# Reading a minibinder's interface with rubrerythrin

The target is rubrerythrin: MNEMTATNLKSAFGGESMAHMRYLQWGAAAKKEGFPNVANLFTAVAYAEQVHAASHFRELKNEVGDATVTAGAGFGMTNTSENLQGAIDGENHEVGQMYPAFIAVAELQGEKGSVRSFKFAIEAEKTHAALFTTAKAAVDTGKDFAENAVHVCDVCGYTLTGELESDCPVCKVKTDKFTTFSTEGHNCACC

The starting minibinder: DAADVDKLLKESAELFAEKTGKYTADELYNMMKERHAEYIASKAKKAGDNELFSKVVADILEAVK

Predicted structure:
Amino acid sequence: MNEMTATNLKSAFGGESMAHMRYLQWGAAAKKEGFPNVANLFTAVAYAEQVHAASHFRELKNEVGDATVTAGAGFGMTNTSENLQGAIDGENHEVGQMYPAFIAVAELQGEKGSVRSFKFAIEAEKTHAALFTTAKAAVDTGKDFAENAVHVCDVCGYTLTGELESDCPVCKVKTDKFTTFSTEGHNCACC
Amino acid sequence: DAADVDKLLKESAELFAEKTGKYTADELYNMMKERHAEYIASKAKKAGDNELFSKVVADILEAVK
């Protein structure tokens, strides 16, 4: 694998892994603040970031050995409105800056598997940015996010609310390849 | 490190010159080197070195379309 594309995959793996952990923390904070549907959204998107990280890691299967990884991350935990803004800013950076740059290098270097992995991630991140923006608008009026169920594609991390009726528009997998995250209180009584 | 970045800019310029034919590898390398220096001077240090390098490549590829 070309060295710069391998470095970019490792950097994206690090950034997605840190985003995963951030969203779990911000989700816990949202639940504590009385926004359980925002908490569920953060949990669902945290899973989507794990899907992205896993995809990048699979492209690195032949890049054996230890490495120091540098990746950008946002920090802080204040209130859910501010935390959602941090999420929006991070998603917009990935969509507008990081992934377009990594795709350009991977395409130039002929790294076709890496191009696919980055393209799946960028398209999914657009859905995250939109959902977090909607959630912030609700929280800024003192209301929870309207949706109590969030669907995530297990292959590319494409994320939606409402009815799961058609194949993933990004990677074309069937609806049985989605994981659904529901706000607490929809769990089965057998637990 | 600076030596690794310069080598990677040269390699990227050579690959792009082969694909397009509009510019020489030296012309593209000088454009990339200048753009990289602009990013460093702007103190855009929130991104790692690999992201800054990748943004330089992406910017020059777009600019010469």

Every structure and outcome described here comes from a computational model, and none has been confirmed by experiment.

## The first and third helices

What happens when the binder's lysine 19 is mutated to tyrosine? The modelled interface deteriorates sharply. In the parent, meaning the best design so far, Lys19 on helix 1 hydrogen bonds to the backbone of the target's Glu107. The variant cannot be placed reliably on the target, so the cause remains unclear.

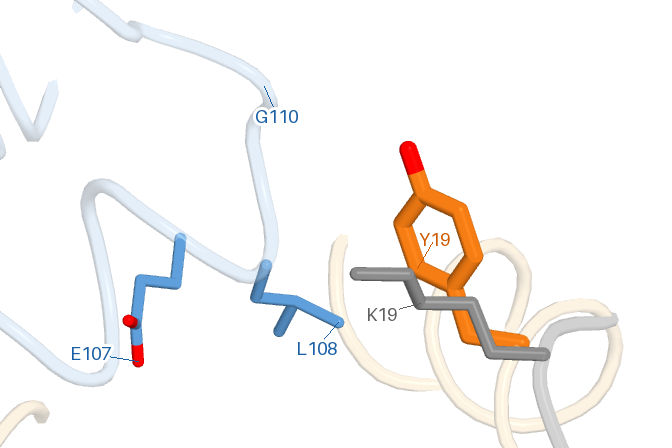
Lysine 19 to tyrosine, overlaid on the parent's pose near target Glu107 and Leu108, with the old side chain gray, the new one orange and target residues blue. Here and below, any dashes link polar atoms that lie close in one sampled model; the text counts only contacts that most of the models share.

What about leucine 8 to tyrosine together with phenylalanine 53 to valine? Again the modelled interface deteriorates badly. The binder's Leu8, on helix 1, and Phe53, on helix 3, both rest against the target's Met4. With no trustworthy pose for the double mutant, neither mutation can be singled out.

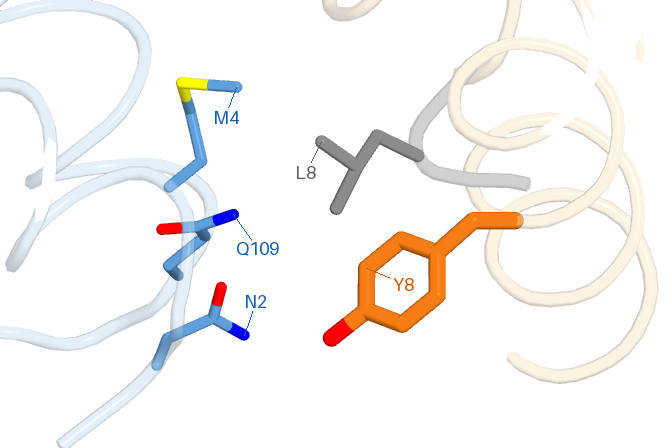
Leucine 8 to tyrosine, overlaid on the parent's pose near target Asn2, Met4 and Gln109.

How does asparagine 50 to glycine fare? The modelled interface deteriorates. On helix 3, Asn50 lies against the target's Thr7 and hydrogen bonds to its Asn8. The variant's placement is uncertain, but glycine has no side chain for either job and may also loosen the helix.

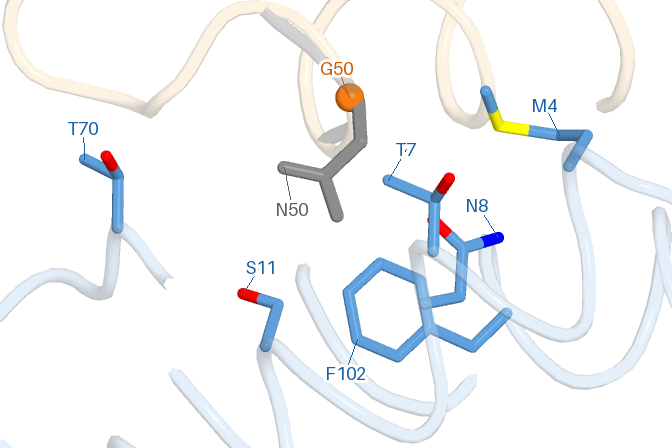
Asparagine 50 to glycine, with target Thr7, Asn8 and Ser11.

What does serine 54 to leucine do? It brings a large deterioration. The binder's Ser54 hydrogen bonds to the target's Asn8 and nestles against its Ala101 and Phe102. No dependable pose emerges for leucine, which lacks the hydroxyl and is probably too big for the space.

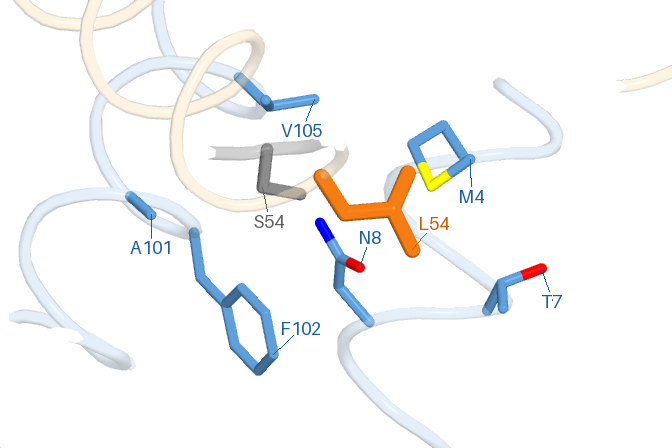
Serine 54 to leucine, overlaid on the parent's pose among target Asn8, Ala101 and Phe102.

And leucine 8 to alanine, paired with serine 12 to threonine? The modelled interface is essentially unchanged, and the starting design remains the parent. Ala8 loses steady contact with the target's Met4, while Thr12, like the serine, only grazes its Leu108. The binder's Lys19 also loses its hydrogen bond to Glu107, suggesting that this bond is dispensable.

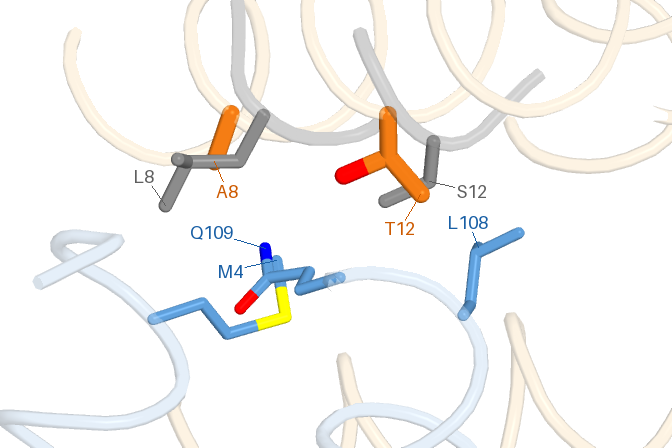
Leucine 8 to alanine and serine 12 to threonine, with target Met4, Leu108 and Gln109.

## The loop and the helices around it

What follows from mutating lysine 46 to phenylalanine? The modelled interface improves greatly, and this variant becomes the parent. Lys46, in the loop before helix 3, only brushes the target's Gly72, whereas Phe46 lies against its Gln97. The binder's Glu51 gains a hydrogen bond to Gln97 and its Leu61 meets target Ala104, while its Lys19 and Lys55 give up their bonds to Glu107 and Gln97. The flat ring plausibly offers the glutamine a firmer surface than a flexible lysine can.

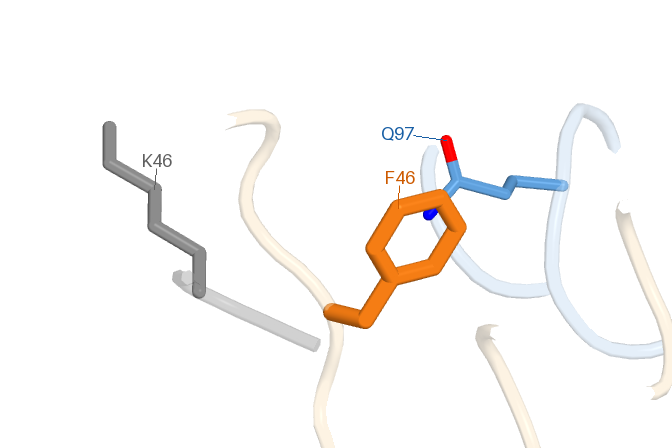
Lysine 46 to phenylalanine beside target Gln97, with the earlier binder overlaid on the new pose.

How about phenylalanine 46 to isoleucine with leucine 61 to phenylalanine? This pair makes the modelled interface deteriorate. Ile46 hardly reaches the target's Gln97, and Phe61, on helix 3, fails to keep the leucine's contact with target Ala104. The binder's Leu15 and Phe16 also come away from Gln109 and Leu108, respectively. Either mutation could be responsible.

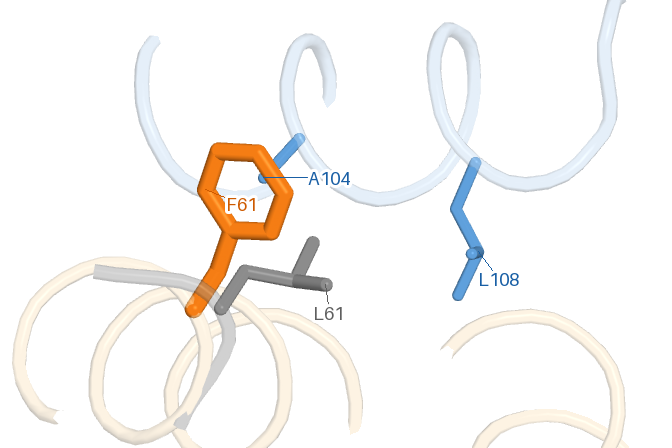
Leucine 61 to phenylalanine, with target Ala104 and Leu108.

What does leucine 8 to alanine do alone? The modelled interface holds about level, and the parent is kept. Alanine only skims the target's Met4, where leucine sits against it, so that packing appears to contribute little.

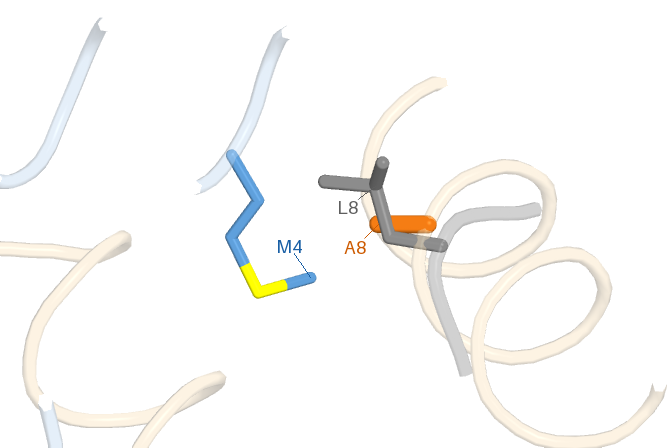
Leucine 8 to alanine, with target Met4.

Where does serine 54 to phenylalanine lead? The modelled interface deteriorates steeply. The serine's hydrogen bond to target Asn8 is no longer possible, and the variant has no reliable pose. As with leucine, crowding against the target's Ala101 and Phe102 is a likely cause.

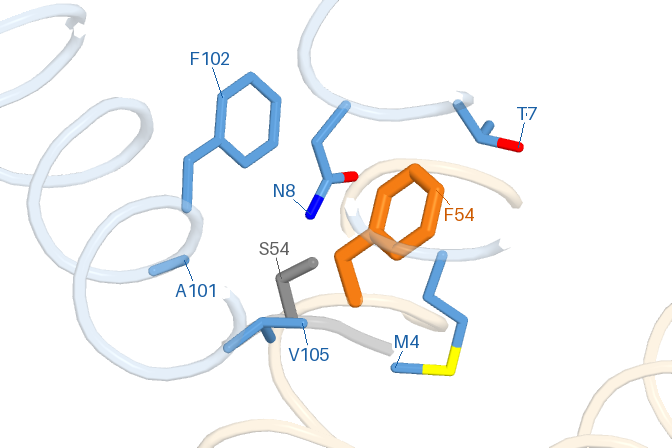
Serine 54 to phenylalanine, with target Asn8, Ala101 and Phe102.

In the loop, what is the effect of alanine 47 to tyrosine? A severe deterioration follows. Ala47 makes glancing contact with a target loop at Thr70, Ala71 and Gly72. A bulky ring may not fit between the two loops, though the variant's pose is too uncertain to tell.

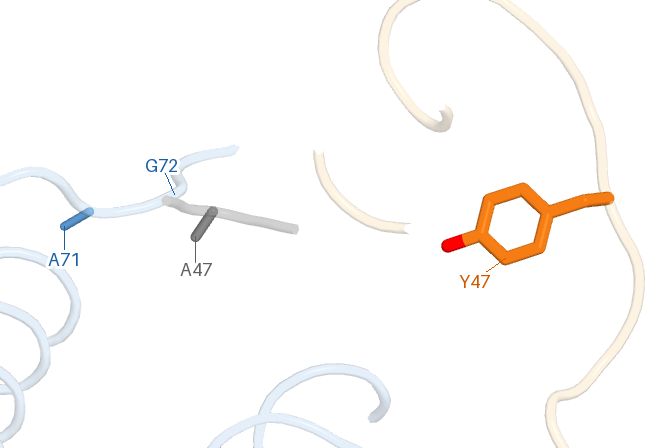
Alanine 47 to tyrosine, overlaid on the parent's pose near target Ala71 and Gly72.

## Polar side chains on the helices

What comes of glutamate 51 to serine? The modelled interface deteriorates greatly. From helix 3, Glu51 hydrogen bonds to the target's His93 and Gln97 and leans on its Met98 and Phe102. Serine keeps only a faint touch on Phe102, apparently too short to reach the polar partners. New packing of binder Ala47 on Ala71 and binder Ala58 on Ala101 does not compensate.

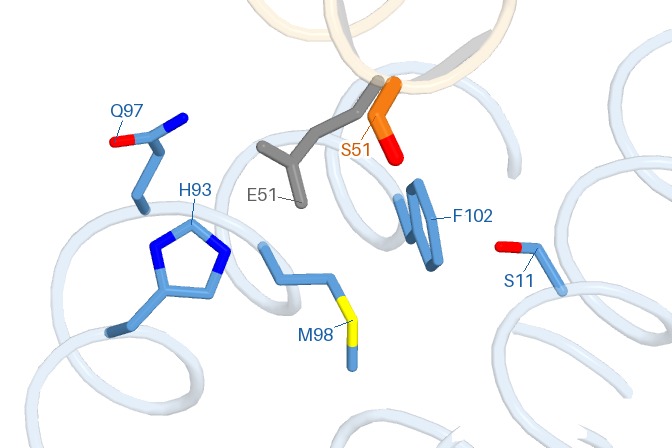
Glutamate 51 to serine, with target His93, Gln97, Met98 and Phe102.

How does lysine 19 to tyrosine behave in the parent carrying Phe46? The modelled interface once more deteriorates sharply. Here both the lysine and the tyrosine rest on the target's Leu108, so the contacts do not explain the loss.

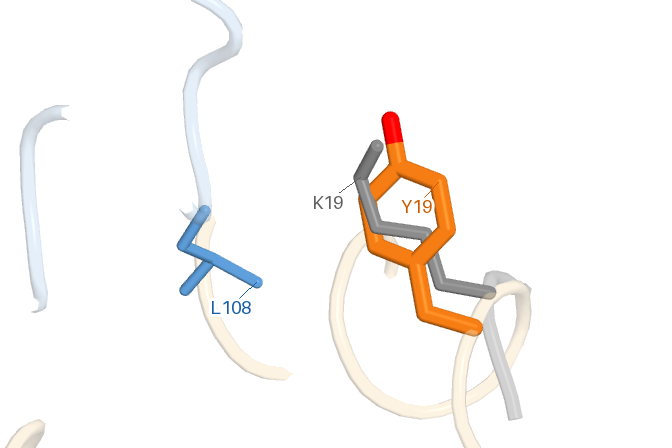
Lysine 19 to tyrosine, with target Leu108.

What if asparagine 50 to leucine is combined with lysine 55 to alanine? The deterioration is large, and no convincing pose is found. Leucine cannot reproduce the hydrogen bond from Asn50 to the target's Asn8, while Lys55 only grazes target Ala101 in the parent. That casts suspicion on position 50, but the pair does not separate the two effects.

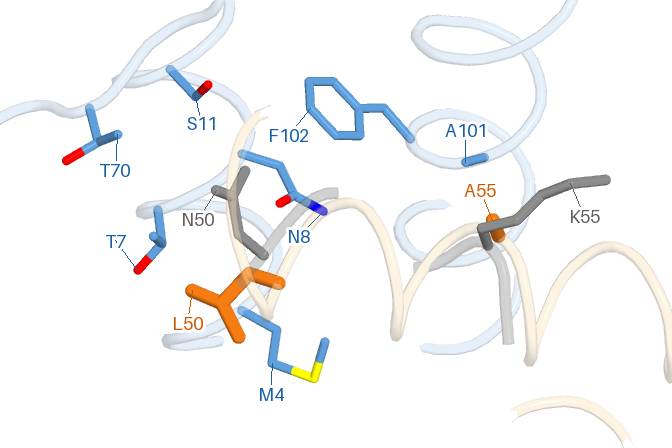
Asparagine 50 to leucine and lysine 55 to alanine, with target Thr7, Asn8 and Ala101.

## Around the target's Met4

What does phenylalanine 53 to valine do by itself? The modelled interface improves, and the mutation is carried forward. Both side chains sit against the target's Met4, so the contacts offer no clear reason, although the smaller one may fit more comfortably. The earlier loss with this mutation may therefore reflect its partner, Tyr8, or the different parent.

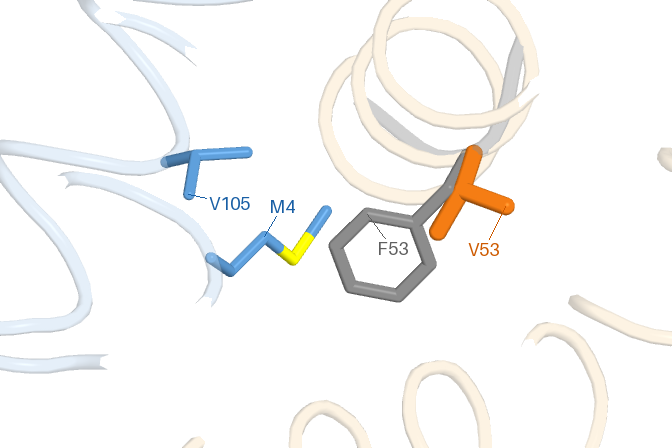
Phenylalanine 53 to valine, with target Met4 and Val105.

What about leucine 8 to tryptophan alongside phenylalanine 16 to leucine? Together they improve the modelled interface, and both are kept. Leu8 scarcely reaches the target's Met4 in this parent, whereas Trp8 covers Met4 and Thr7 and hydrogen bonds to Glu3, a role suited to its broad ring and NH group. Leu16, also on helix 1, preserves the contact with target Leu108. Elsewhere, the binder's Asn50 gains a hydrogen bond to Ser11, and its Leu61 leaves Ala104 and Leu108. Tryptophan makes the more visible change, but neither mutation is tested alone.

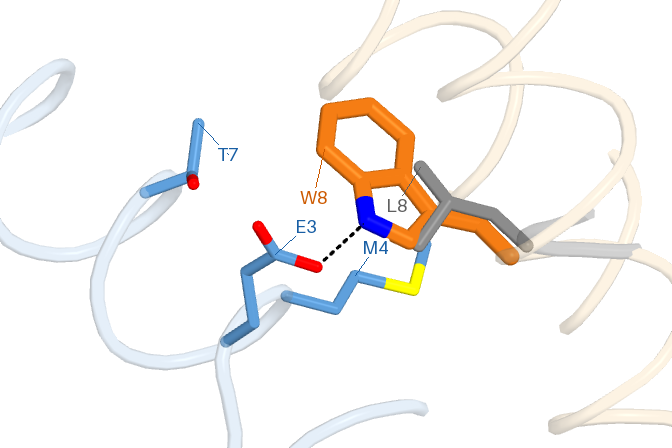
Leucine 8 to tryptophan, with target Glu3, Met4 and Thr7.

## The whole interface

The best design carries Trp8, Leu16, Phe46 and Val53, and its confidently modelled interface is greatly improved over the start: DAADVDKWLKESAELLAEKTGKYTADELYNMMKERHAEYIASKAKFAGDNELVSKVVADILEAVK

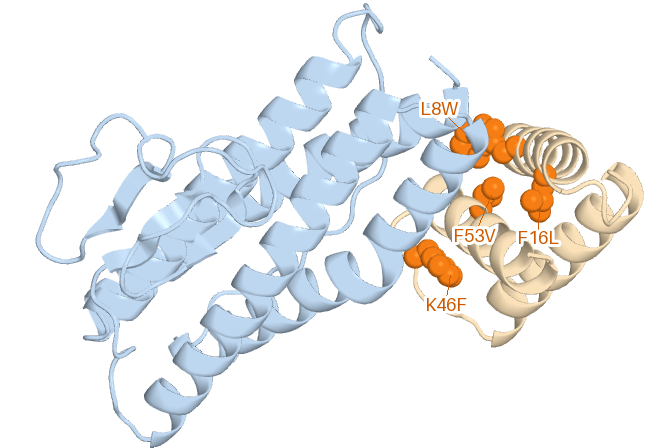
The final complex, with the target pale blue, the binder pale orange and side chains that differ from the start as orange spheres.

The predictions favor a binder with a polar center on helix 3. Asn50 bonds to the target's Asn8 and Ser11, a long Glu51 reaches its His93 and Gln97, and a small Ser54 bonds to Asn8 while fitting against Ala101 and Phe102.

Around that center, they favor an aromatic ring at binder position 46 against Gln97, and valine over phenylalanine at 53 against Met4, with the binder's Val57 resting on Val105. On helix 1, tryptophan at 8 and leucine at 16 are favored as a pair, and Leu15, Leu16 and Lys19 gather around the target's Leu108.

The changes predicted to weaken binding, and so best avoided, are bulky side chains at 47 or 54, tyrosine at 19, and loss of the hydrogen-bonding reach at 50 or 51. The same goes for isoleucine at 46 combined with phenylalanine at 61, and tyrosine at 8 combined with valine at 53.